The target is a polymerase nucleotidyl transferase domain-containing protein from Actinomycetes.

Target sequence: MTTAAFPTSLHRTVLEVVLTELRADPDVRGVLLSGSLARGTGRPDSDLDVLVVTALDPVRRAPWRSRRRPLPVDLVPRTAEQWRSCFAPHRVGDESWGYAFLDGVPLHDPDGAVAELIADAAAIHAGYRTPAPVKAHYAELWTHVVPKMQAVRQRGDPVETGWAAAVMTNELLRTLWAANDLPNPSLDLGTCQRHLDDLKAPAGATDLMRAVLRAAPRDALRLQLELVADVLPLLAARDAAPPPPGAKGGAYR

Starting nanobody, numbered sequentially along the chain: EVQLVESGGGVVQPGGSLRLSCAASGFTRPSPVMYWYRQAAGIERELIAYIKRDGTTFYVDSVKGRFTISRDNSENTMYLQMNSLRAEDTGLYYCARRPGGEGGIVVPRERWKHWGQGTLVTVSS

All structures and effects on binding described here are computed predictions, with nothing measured in the lab.

## Variant 1: position 52

K52->H in the binder's CDR2 is predicted to be very harmful. The lysine lies against target E116 and forms a salt bridge with target D120, whereas the variant has no reliable pose. Histidine is shorter and mostly uncharged, so it probably cannot serve this acidic patch.

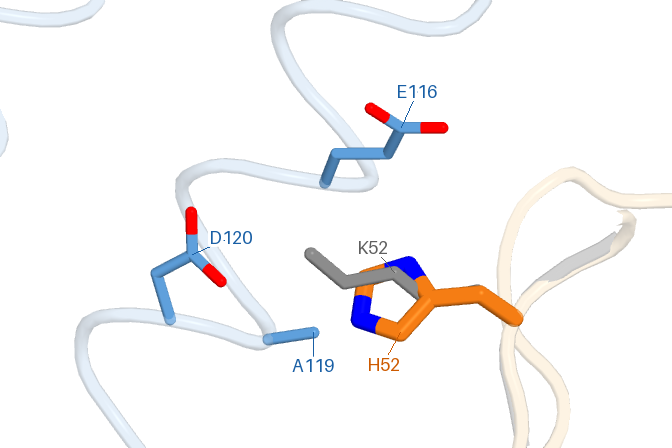
K52->H laid onto the earlier pose near target E116 and D120, with the old side chain gray, the new one orange and target residues blue. Each close-up shows one of several predicted models, with close polar atoms joined by dashes; a bond that most other predictions lack is treated as absent in the text.

## Variant 2: positions 35, 98, 99 and 109

Together, Y35->P, R98->P, P99->S and R109->N are predicted to be very harmful. Beforehand, binder R98 hydrogen bonds to the backbone of target L102 and G104, and binder R109 rests on target R39. The variant cannot be placed with confidence. The new prolines may distort CDR1 and CDR3, but no single change can be blamed.

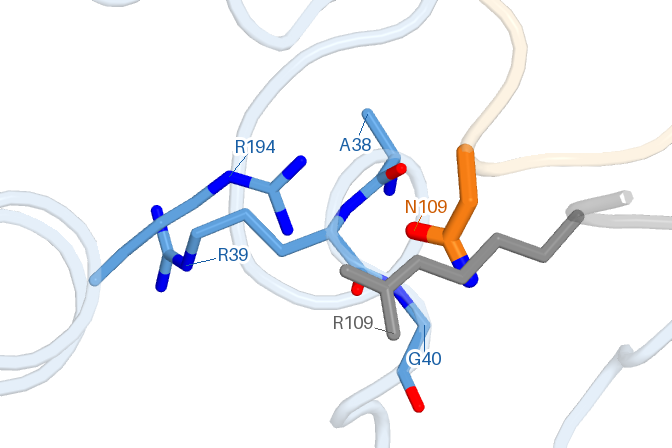
R109->N beside target A38, R39 and R194.

## Variant 3: positions 98 and 101

R98->Y with G101->V is predicted to be helpful, and both CDR3 changes carry forward. The tyrosine trades arginine's backbone hydrogen bonds for packing against target P106 and A115, still touching I118. The valine sits on target strand residues P106, L107 and H108, which glycine only grazed. As the pose shifts, binder W112 reaches target I118. Better nonpolar coverage probably explains the pair's gain.

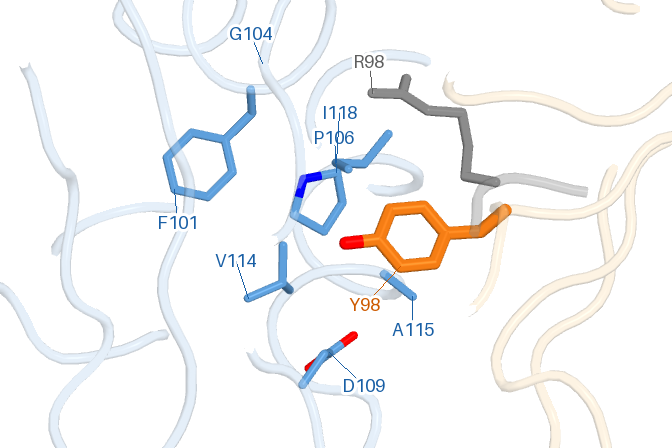
R98->Y among target P106, D109, A115 and I118.

## Variant 4: positions 105 and 113

Pairing I105->L with K113->Y is predicted to be very harmful. The isoleucine covers target helix residues L15, E16 and L19, while leucine meets F6 and E16. The pose moves, and binder Y98 and W112 lose target I118. Side-chain shape may matter, though position 113 could act indirectly despite making no steady contact in either form.

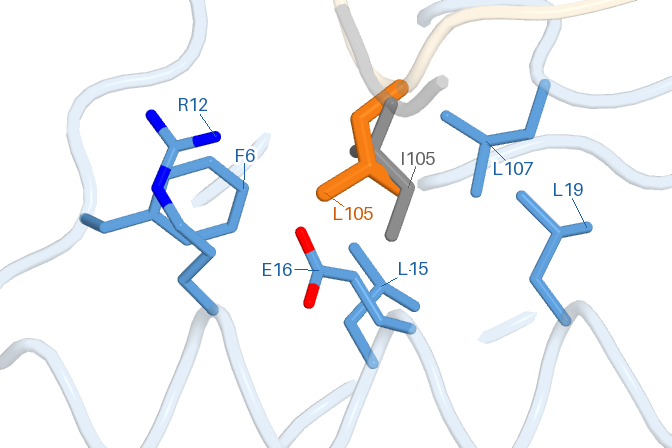
I105->L near target F6, L15, E16 and L19.

## Variant 5: position 29

R29->K in CDR1 is predicted to be harmless, but it brings no gain and is not kept. The arginine hydrogen bonds to the backbone of target P110, and lysine finds no lasting contact. That bond therefore appears dispensable.

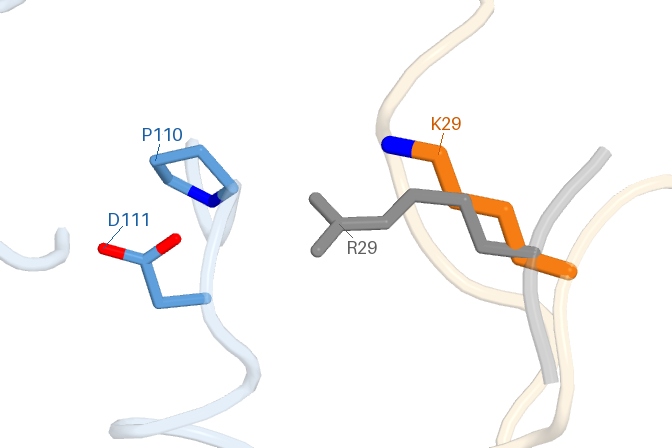
R29->K beside target P110 and D111.

## Variant 6: position 50

The CDR2 change Y50->H is predicted to be harmful. Tyrosine lies over target A119 and A123 and hydrogen bonds to the A119 backbone. Histidine keeps only the packing against A119, probably because it has less reach. Elsewhere, binder Y98 loses target I118, and binder K52 comes near the like charge of target R84.

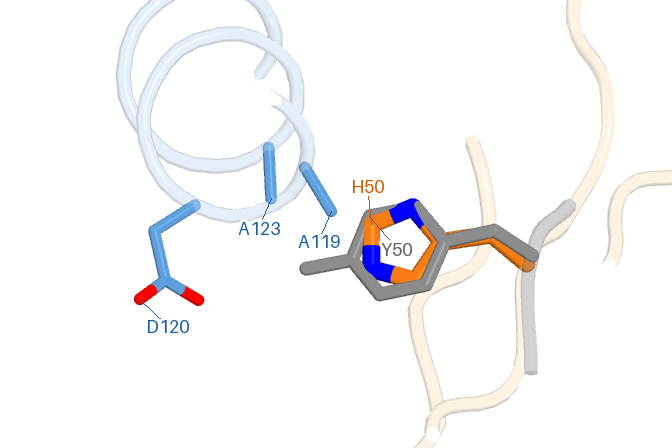
Y50->H against target A119, D120 and A123.

## Variant 7: positions 98, 105, 109 and 113

As a set, Y98->V, I105->H, R109->K and K113->R are predicted to be harmless, and the best design so far stays as it is. Of the tyrosine's partners, valine keeps only target I118. Histidine gives up the isoleucine's packing and just brushes target R23. Binder K109 sits near positively charged target R194, and binder R113 grazes target I118. These thinner contacts do not explain why the variant holds level.

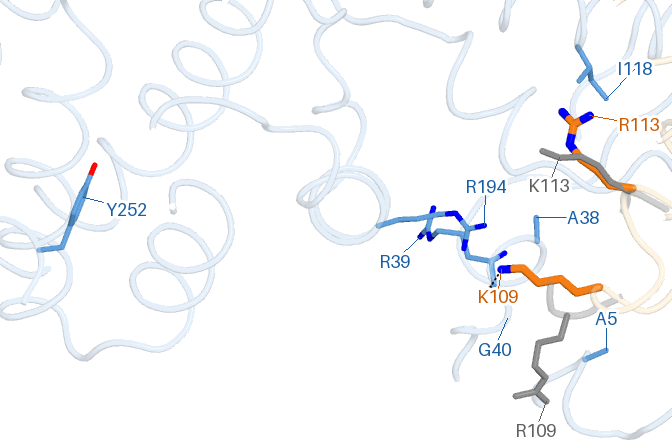
R109->K and K113->R with target A38, R39, I118 and R194.

## Variant 8: positions 35, 58, 101 and 109

Combining Y35->T, F58->Y, V101->K and R109->G is predicted to be very harmful, and no dependable pose emerges. In the best design so far, binder Y35 and F58 cover alanines on a target helix, and binder V101 lies along the target strand. Shrinking Y35 or adding charge at 101 could spoil that packing, but the effects cannot be separated.

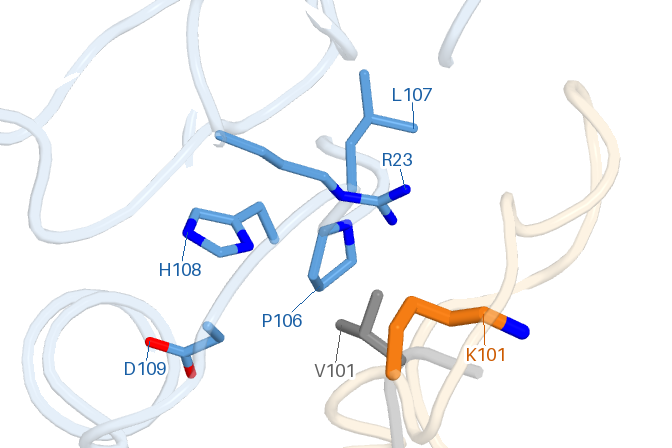
V101->K near target P106, L107, H108 and D109.

## Variant 9: positions 58 and 113

F58->I plus K113->W is predicted to be very harmful, leaving the binder's placement uncertain. Binder F58 in CDR2 covers target A123 and A126, whose small side chains may suit a flat ring better than branched isoleucine. Binder K113 has no steady contact to lose, though a bulky tryptophan might disturb CDR3.

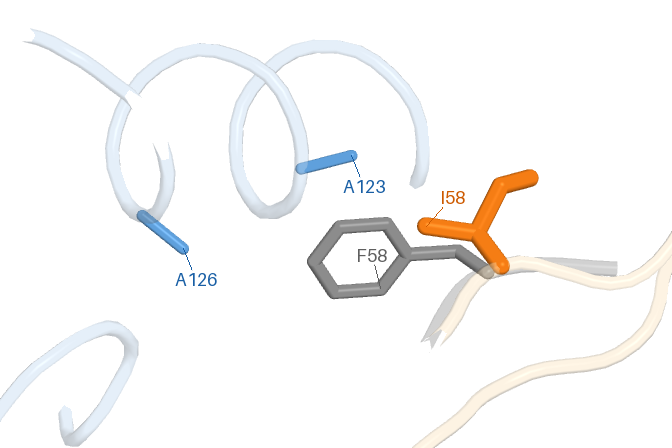
F58->I laid onto the earlier pose beside target A123 and A126.

## Variant 10: positions 52, 101, 107 and 109

The changes K52->R, V101->G, V107->L and R109->G are predicted to be harmful in combination. Arginine preserves the salt bridge with target D120, leucine reaches target A5, and position 109 stays in light contact. Glycine at 101 abandons the target strand, and in the shifted pose binder R53 loses its hydrogen bond to target D111 and binder V33 leaves target E116. These losses plausibly outweigh the new contacts CDR3 makes.

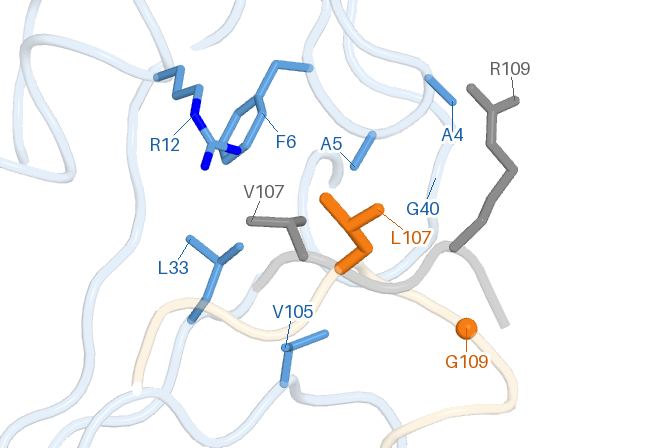
R109->G and V107->L near target A4, A5, F6 and V105.

## Variant 11: positions 33 and 101

V33->L and V101->I together are predicted to be very harmful. Binder V33 in CDR1 fits against target E116 and A119, and binder V101 against the target strand. The variant yields no trustworthy pose although each side chain grows by just one carbon, suggesting that at least one site has little spare room.

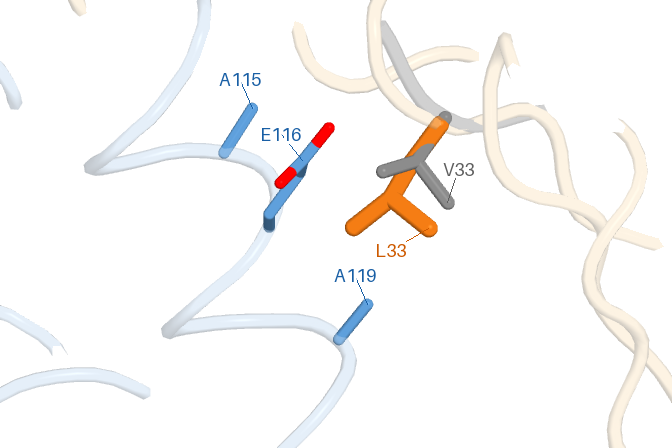
V33->L laid onto the earlier pose against target A115, E116 and A119.

## Variant 12: positions 104, 105, 107 and 108

In CDR3, G104->Q, I105->Y, V107->L and P108->T are jointly predicted to be helpful, and all enter the best design so far. Where valine only skimmed target V105, binder L107 nestles among target A4, F6, L33 and V105 and forms a backbone hydrogen bond with A4. Binder Y105 keeps target E16 and L19, loses L15, and adds target F6 and L107. Positions 104 and 108 touch little before or after.

The pose shifts, bringing hydrogen bonds from binder Y98 to target D109 and from binder R111 to the backbone of target F101 and L102. Fuller hydrophobic packing around target F6 is a plausible reason for the gain, but the credit belongs to the whole set.

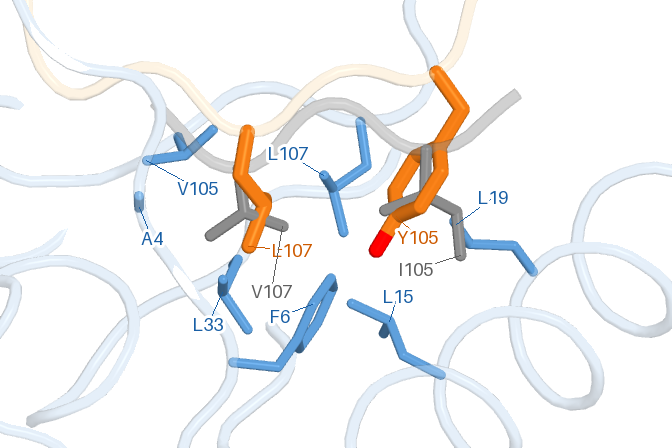
I105->Y and V107->L among target A4, F6, L19, L33 and V105.

## Variant 13: positions 53, 98, 101 and 110

Making R53->H, Y98->F, V101->T and E110->D at once is predicted to be very harmful, with no credible pose. Phenylalanine lacks the hydroxyl that bonds to target D109, histidine may fall short of the target D111 backbone, and threonine adds polarity against the strand. Any of these could contribute. Binder E110 has no steady contact beforehand.

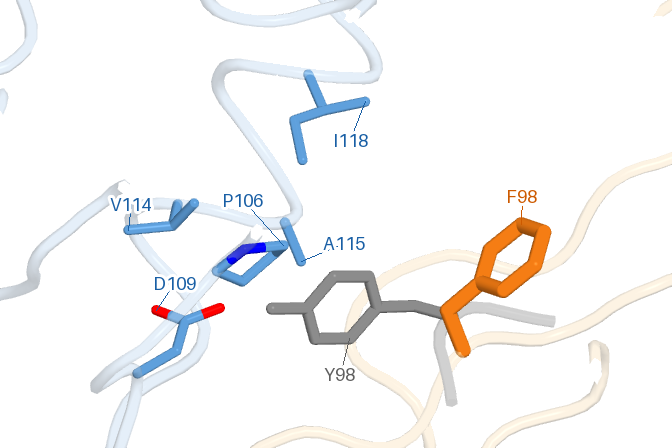
Y98->F laid onto the earlier pose near target P106, D109 and A115.

## Variant 14: positions 29, 35, 50 and 98

The variant with R29->S, Y35->L, Y50->E and Y98->K is predicted to be very harmful to binding and cannot be reliably positioned. It removes the tyrosines that cover target P106, A115, A119 and A123, along with their hydrogen bonds. Charged side chains probably suit this largely nonpolar surface poorly, while variant 5 suggests that losing binder R29 matters less.

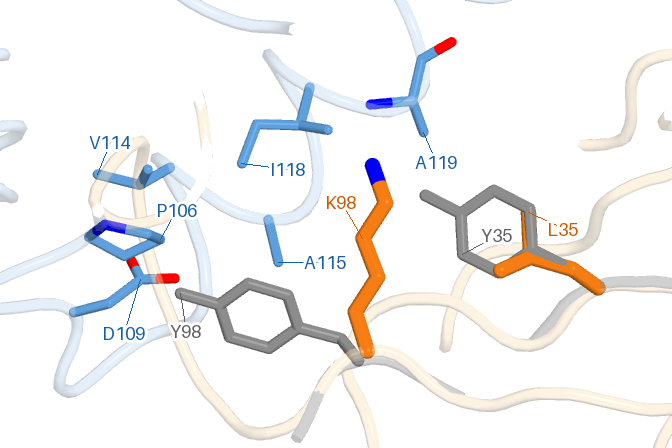
Y98->K and Y35->L laid onto the earlier pose near target P106, A115 and A119.

## Variant 15: position 107

On its own, L107->Q is predicted to be harmful. Glutamine leaves the leucine's site by target A4 and F6 and only skims target A38, R39 and V105. The pose changes, with binder Y105 losing target L19 and binder R111 losing target G104 and I118. A polar amide seems a poor match for this hydrophobic site.

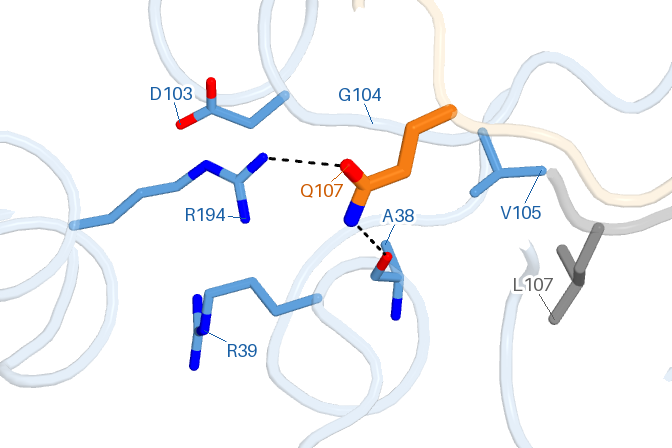
L107->Q near target A38, R39 and V105, with the old binder laid onto the new pose.

## Variant 16: positions 33 and 106

V33->Q alongside V106->N is predicted to be very harmful, and the pose becomes uncertain. Binder V33 sits against target A115, E116 and A119, while binder V106 merely brushes target T3. A longer, polar residue at 33 is the likelier cause, in keeping with variant 11, though neither variant isolates it.

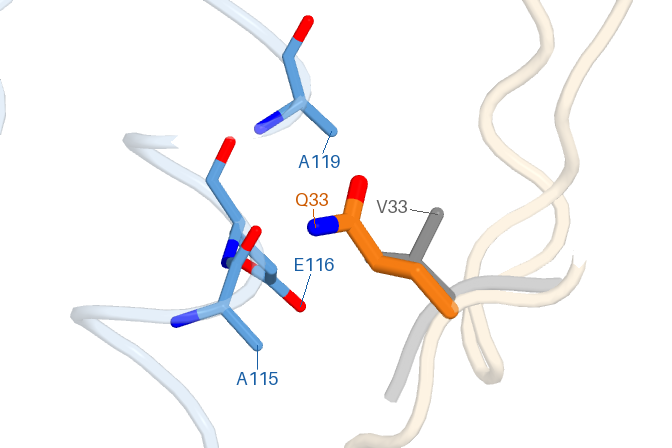
V33->Q laid onto the earlier pose beside target A115, E116 and A119.

## Variant 17: position 105

Y105->I, a return to the starting residue, is predicted to be helpful and is kept. Isoleucine retains the tyrosine's contacts with target F6, E16, L19 and L107 and adds L15, suggesting a closer fit. The pose adjusts so that binder W112 meets target P106 and I118. The gain comes even though binder R29 loses its hydrogen bond and binder L107 loses target L33 and V105.

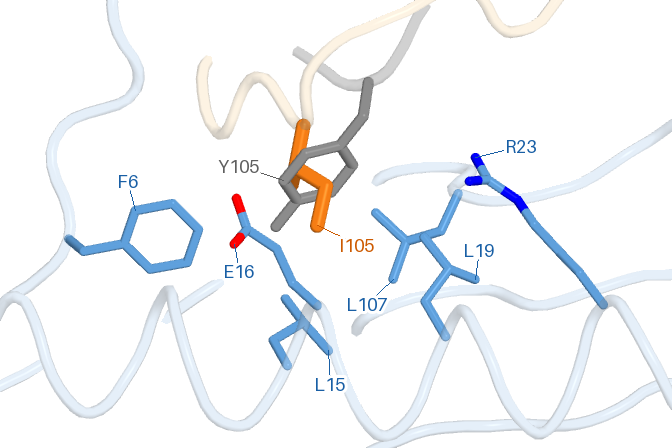
Y105->I among target F6, L15, E16, L19 and L107.

## The best design and what the target favors

Variant 17 is the best design overall, predicted to bind far better than the start and modelled with a confident interface. It differs from the start by R98->Y, G101->V, G104->Q, V107->L and P108->T.

Final sequence: EVQLVESGGGVVQPGGSLRLSCAASGFTRPSPVMYWYRQAAGIERELIAYIKRDGTTFYVDSVKGRFTISRDNSENTMYLQMNSLRAEDTGLYYCARYPGVEGQIVLTRERWKHWGQGTLVTVSS

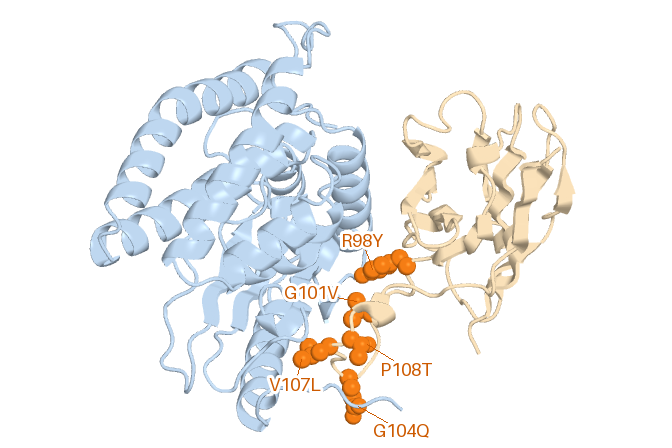
The final complex, with the target pale blue, the binder pale orange and side chains that differ from the start as orange spheres.

Along the target helix from A115 to A126, the predictions favor a tyrosine at binder position 50 that both packs and hydrogen bonds, and a long, positive side chain at 52 facing target D120. Single changes support both. Combined changes suggest also keeping the binder's compact V33, aromatic Y35 and F58, and R53, which bonds to the target backbone.

In CDR3, the predictions favor mostly hydrophobic contact. Binder Y98 and V101 cover the area around target P106, joined by binder W112, while binder I105 and L107 meet the patch around target F6. Isoleucine outranks tyrosine at 105 in a direct comparison, although one combination tolerates histidine there with valine at 98. Binder R29 appears to matter little.

The predictions argue against histidine at binder positions 50 or 52 and glutamine at 107. Less certainly, because these changes come in groups, they disfavor larger residues at 33, prolines at 35 and 98, removing or replacing the valine at 101, and putting charges in place of the interface tyrosines.